Lecture Notes: A Nanobody Against Hsp20, One Mutant at a Time

The target is heat shock protein Hsp20 from Cyclonatronum, possibly a single domain of it: MSQFNISELENRLAELGRDVQKFAENIGLSTVSERETGFNPRLDVLKEPHVVTVLMDLPGMEKDDIHVGLSGNQLTISGKREIFYATEAETLKKERQTGAFTRAVSMSAHANAAGIKAVFRNGVLRVTIPIGPEVPNTDKIIIE
The starting binder is a nanobody, numbered here straight along its chain: EVQLVESGGGLVQAGGSLRLSCVASGIDWDDYVMAWYRQPPGNERDWVATIWGDGTYYADSVKGRFTVSRDNAKNTLYLQMNSLEPEDTATYYCWDYVFGIWGQGTLVTVSS

Predicted starting complex, target first:
Amino acid sequence: MSQFNISELENRLAELGRDVQKFAENIGLSTVSERETGFNPRLDVLKEPHVVTVLMDLPGMEKDDIHVGLSGNQLTISGKREIFYATEAETLKKERQTGAFTRAVSMSAHANAAGIKAVFRNGVLRVTIPIGPEVPNTDKIIIE
Amino acid sequence: EVQLVESGGGLVQAGGSLRLSCVASGIDWDDYVMAWYRQPPGNERDWVATIWGDGTYYADSVKGRFTVSRDNAKNTLYLQMNSLEPEDTATYYCWDYVFGIWGQGTLVTVSS
């Protein structure tokens, strides 16, 4: 059950009612057909010498609909994909996901926030994260 | 339309030097992560050197002989290659990590 992404889990809870809240956190498998309630874009994470690259497929979006952030070693990519159909159209098959998404990527090395670059081209987001030397983590706050 | 154009390759005798250039158009390379790769005949592309900020990093096979540098005002990445060996014979490529693009390559042939 812990394999669902955050957005999909939240949508499933909202749609399935309260009798499945306990189940959603612990399912090792899905026992029902997925509803179109969330967008879970696919991504690749590549580790190269001194750099990590994240590629995410976001077809049909604009760069202004996409947000990229870094906190510690956690990269977060979020946004919302909306697809509108004419009201007179009859939907015969609906497989494309829509809605809000959030994906997080944890990196094992120290990411350098100042050097992160993101490019969106041909429906693919490419985030480049330079990796600096490992720096010991400290909880001390120096008062100057 | 982002483009990378390498130049400076050619035929050189072992022990010689060459300086390769890679000029970018369509972008500014302020603090982008950039690299040089090379593809020896009949082989895969191998990493040569990476530059980001003040940091430079080299493959063991070229350390001490090659130097990567850049001139942000000219949007140009350089590779200074000294003490060339026949094993350095390859097509050298510039790689822009941020846009994920390669240049066309420049051939370096080192003769003994």
Every structure and every verdict on binding below comes from computation; none was measured in a laboratory.

1. The first mutant carries D31Y/Y57H, one replacement in CDR1 and one in CDR2. Its predicted affinity falls. In the parent, binder D31 forms a salt bridge with the target's K117, while Y57 lies against the target's H50. Y31 has only a marginal contact with K117 and G115; H57 stays against H50 and adds a hydrogen bond to it. Losing the acid that pairs with a lysine may outweigh that new bond, but the two replacements are not tested apart. The parent stays as it was.

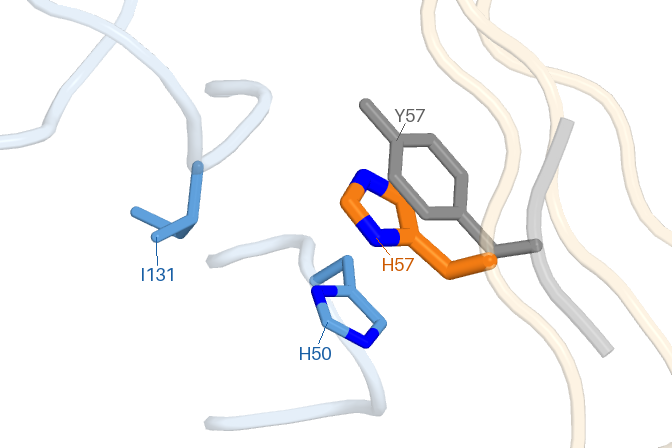
Close-up of Y57H near target residues H50 and I131, with the old side chain in gray, the new one in orange and the target in blue. In every panel, a dashed line is a polar contact in that particular model; the text counts only contacts that most of the models share.

2. The next mutant is V33S, in CDR1, and it comes out behind in the prediction. V33 rests against the target's P130, and S33 keeps no lasting contact with the target. The salt bridge from D31 to K117 and the backbone hydrogen bond from F99 to R121 also disappear, though Y57 gains contact with P133. A small polar serine probably offers too little nonpolar surface to a proline. V33 is kept.

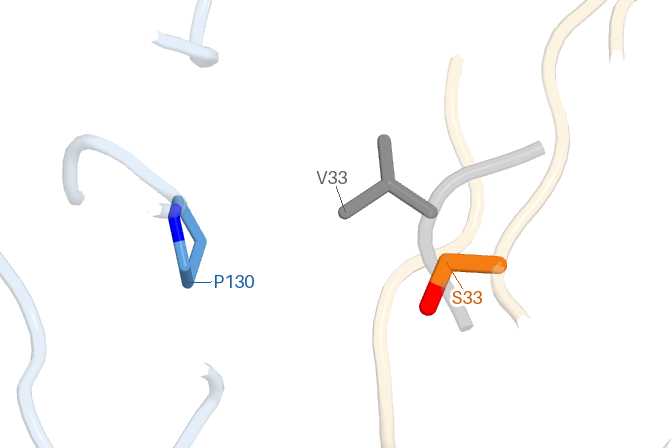
Close-up of V33S beside target residue P130.

3. The replacement Y97D falls in the middle of CDR3, and it is expected to reduce affinity by a large margin. Y97 lies against the target's E48 and V51, and its backbone hydrogen-bonds to R126 and T128. The model of the mutant is too uncertain for its contacts to be read. A likely problem is charge: aspartate would bring a negative group towards the acidic E48 and the nonpolar V51. The parent is unchanged.

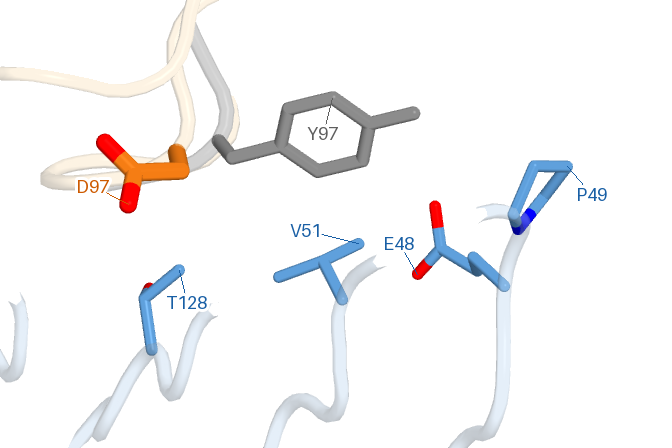
Close-up of Y97D, laid onto the earlier design's pose, with target residues E48, P49, V51 and T128.

4. At the same position, Y97W keeps an aromatic ring but makes it larger. Predicted affinity again falls steeply, and again the interface is not modelled with enough confidence to list contacts for W97. Since tryptophan brings no charge, the objection to aspartate does not apply here; its extra bulk may be what this part of the target cannot accommodate. Y97 remains in the parent.

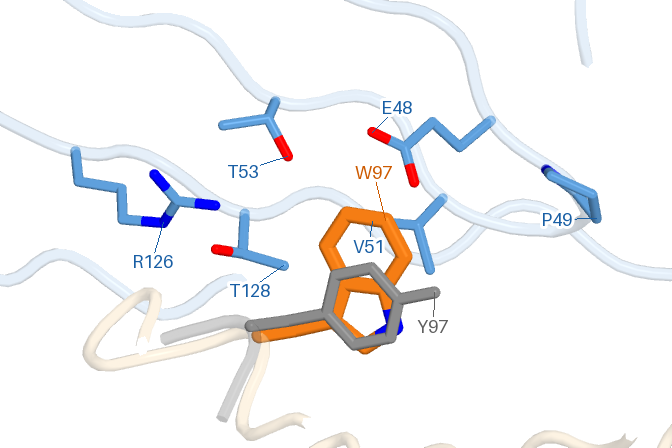
Close-up of Y97W with target residues E48, P49, V51, T53, R126 and T128.

5. This mutant joins two CDR3 replacements, Y97I/F99Y, and comes out ahead in the prediction. I97 now sits against the target's V51 and T128 and keeps a backbone hydrogen bond to R126. Y99 still covers V119, as F99 did, and also reaches R121. Nearby, V33 shifts from P130 to T128. A compact, greasy isoleucine plausibly suits V51, but the pair was tried together, so the gain cannot be assigned to either one. Both replacements enter the new parent.

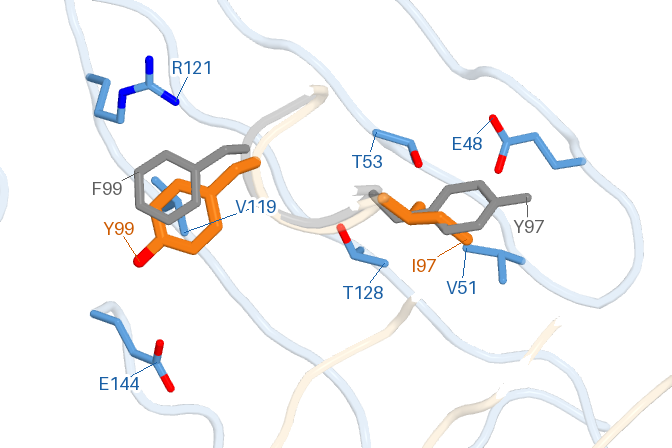
Close-up of Y97I and F99Y with target residues E48, V51, T53, V119, R121, T128 and E144.

6. W52Y, in CDR2, leaves predicted affinity about where it was. W52 touches the target's N112, P130 and G132; Y52 holds on to the first two and gives up the glycine. One aromatic side chain stands in for another here, which may be why so little changes. With no improvement to carry forward, the parent keeps W52.

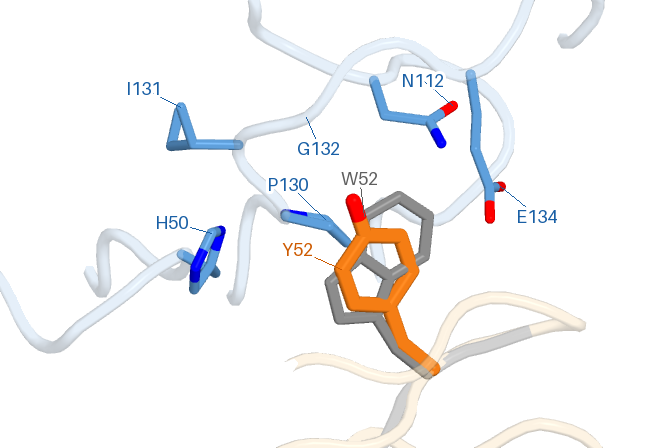
Close-up of W52Y with target residues H50, N112, P130, I131, G132 and E134.

7. Three replacements arrive together in Y32H/V33I/Y57F, the first two in CDR1 and the third in CDR2. The mutant is expected to enhance affinity. I33 contacts the target's V51, T128 and P130, where V33 reached only T128. F57 keeps its place against H50 but leaves P133, and H32 makes only a fleeting contact with E144. D31 loses its salt bridge with K117, yet the prediction still improves. The larger nonpolar side chain at 33 is a reasonable source of the gain, though the trial does not isolate it. All three replacements join the parent.

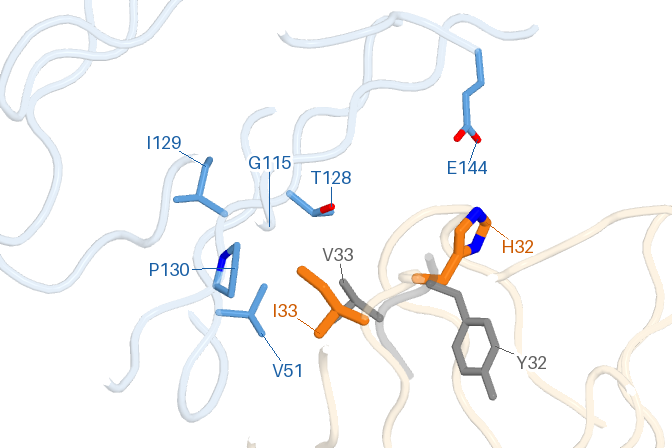
Close-up of V33I and Y32H with target residues V51, G115, T128, I129, P130 and E144.

8. V98I/I101V makes two conservative swaps in CDR3, and predicted affinity falls. I98 retains the contact with the target's K117 and the backbone hydrogen bond to R126, and even adds contact with T128. V101 loses a slight touch on R121, and the neighbouring I97 no longer meets E48. These small shifts do not clearly account for the result, and the two replacements cannot be separated. The parent keeps V98 and I101.

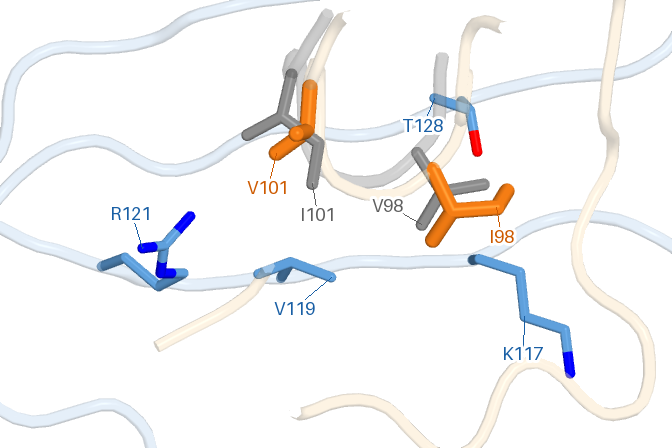
Close-up of V98I and I101V with target residues K117, V119, R121 and T128.

9. Y99N puts a smaller, polar side chain near the end of CDR3, and the prediction barely moves. Y99 lies against the target's V119 and forms a backbone hydrogen bond to R121. N99 gives up the contact with V119 but makes a hydrogen bond to R121 with its side chain. One interaction may roughly compensate for the other. Y99 stays in the parent.

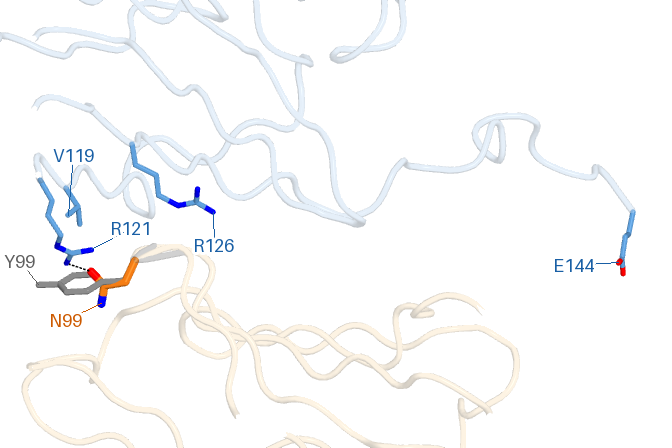
Close-up of Y99N with target residues V119, R121, R126 and E144.

10. F57Y restores the starting residue at this CDR2 position within the current parent. The two come out level in the prediction. Either ring rests against the target's H50, although I33 loses its contact with V51 in the mutant. The tyrosine hydroxyl appears to matter little, which also suggests that Y57F contributed little to the earlier three-part gain. F57 is retained.

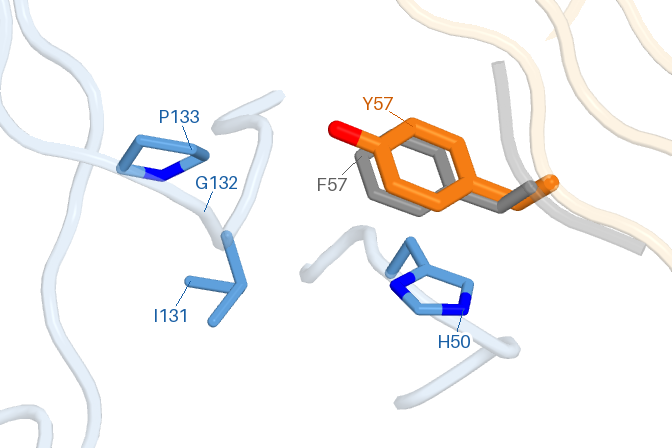
Close-up of F57Y with target residues H50, I131, G132 and P133.

11. V98Y, in CDR3, is predicted to bind far less well than the parent. V98 touches the target's K117 while its backbone hydrogen-bonds to R126. For Y98 the model gives no arrangement reliable enough to interpret. Tyrosine is much larger than valine, so crowding is a fair guess, but the contacts cannot confirm it. V98 is kept.

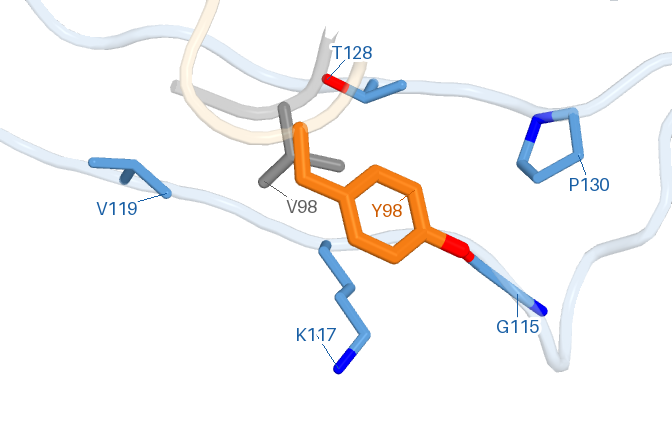
Close-up of V98Y with target residues G115, K117, V119, T128 and P130.

12. F57T swaps the CDR2 ring for a small polar side chain, and the mutant falls behind its parent in the prediction. T57 still meets the target's H50, so the contact is not lost outright, but I97 no longer touches E48. Threonine has less surface than phenylalanine and no aromatic ring to set against the histidine, a plausible cause of the decline. F57 stays.

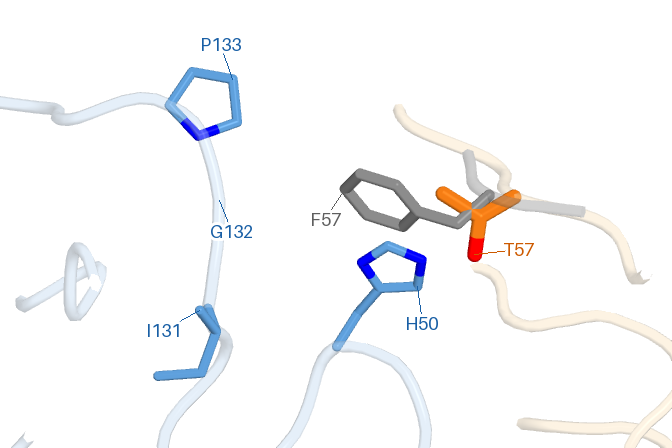
Close-up of F57T with target residues H50, I131, G132 and P133.

13. I33Q/F57L/I97P changes CDR1, CDR2 and CDR3 at once, and predicted affinity drops sharply. Q33 keeps P130 but loses the target's V51 and T128. L57 remains on H50 and regains P133. P97 retains the backbone hydrogen bond to R126, but its side chain no longer covers E48, V51 or T128. Lost nonpolar contact at 33 and 97 probably contributes, in shares the trial cannot divide. None of the three is adopted.

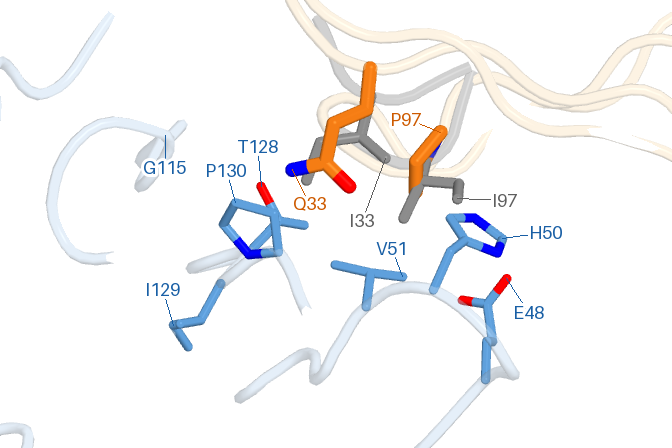
Close-up of I97P and I33Q with target residues E48, H50, V51, G115, T128, I129 and P130.

14. D54G removes an acidic side chain from CDR2, and the mutant comes out ahead in the prediction. Neither D54 nor G54 has a lasting contact with the target, and no other contact is seen to change. The interface therefore does not explain the improvement, and any account of it would be guesswork. G54 joins the parent.

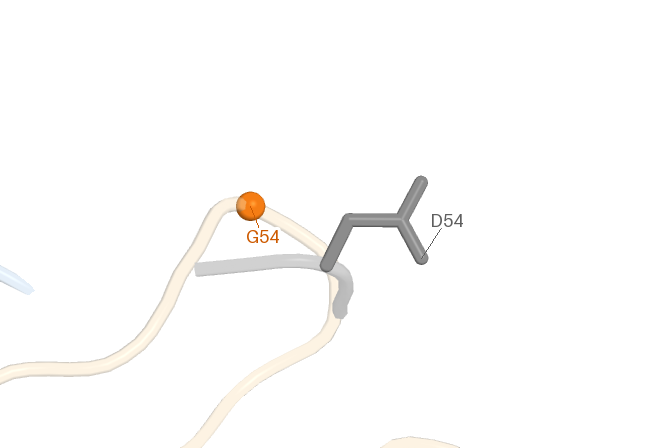
Close-up of D54G, with the old binder laid onto the new pose and no target residue near enough to be drawn.

15. D30H/I33V/I97D makes two replacements in CDR1 and one in CDR3. It is expected to reduce affinity severely. In the parent, D30 has a slight contact with the target's K117, I33 covers V51, T128 and P130, and I97 covers E48, V51 and T128. None of the new side chains can be placed with confidence. An acid at 97 next to E48 is again a likely burden, as it was in Y97D, but the other two replacements may add to the loss. The parent stands.

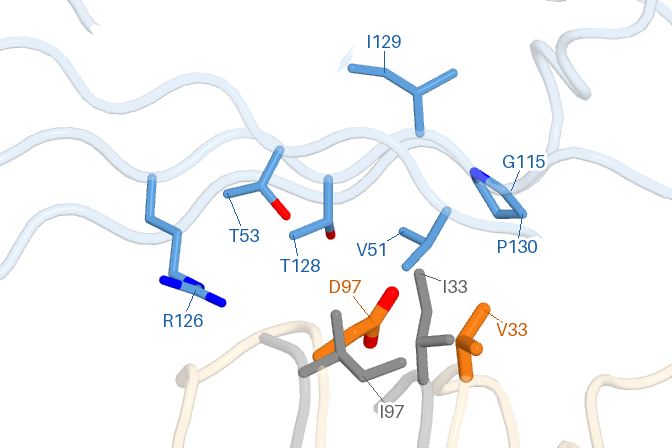
Close-up of I97D and I33V with target residues V51, T53, G115, R126, T128, I129 and P130.

The best design overall is the parent that emerged from D54G. It differs from the starting binder by Y32H, V33I, D54G, Y57F, Y97I and F99Y, and its predicted affinity is far higher: EVQLVESGGGLVQAGGSLRLSCVASGIDWDDHIMAWYRQPPGNERDWVATIWGGGTFYADSVKGRFTVSRDNAKNTLYLQMNSLEPEDTATYYCWDIVYGIWGQGTLVTVSS

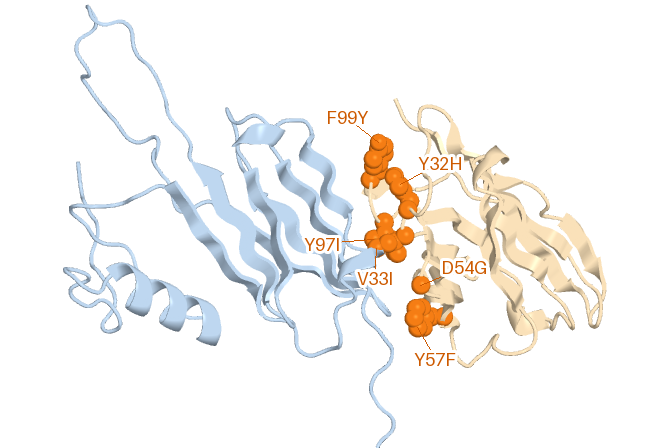
The whole final complex, with the target in pale blue, the binder in pale orange and the side chains that differ from the start as orange spheres.

What does this target want from a binder? The predictions favor a nonpolar centre formed by positions 33 and 97, facing the target's V51, T128 and P130. Position 97 is the most demanding: isoleucine is favored, while aspartate and tryptophan do badly, and proline appears only in a poor triple mutant. At 33, serine is predicted to weaken binding, and isoleucine arrives with a gain it shares with other replacements.

Around that centre, position 57 favors an aromatic ring against H50, with phenylalanine and tyrosine nearly equal and threonine worse. Position 52 accepts either tryptophan or tyrosine beside N112 and P130. Position 98 favors a compact valine near K117; tyrosine is strongly disfavored, and isoleucine is doubtful because it was tried only alongside I101V. Position 99 is more tolerant, since tyrosine against V119 and asparagine bonded to R121 score alike.

The salt bridge from D31 to K117 looks helpful but not essential, because a better-predicted design lacks it. Glycine is favored at 54 for reasons the contacts do not show. Above all, the predictions advise against acid or excess bulk at 97, and against a large ring at 98.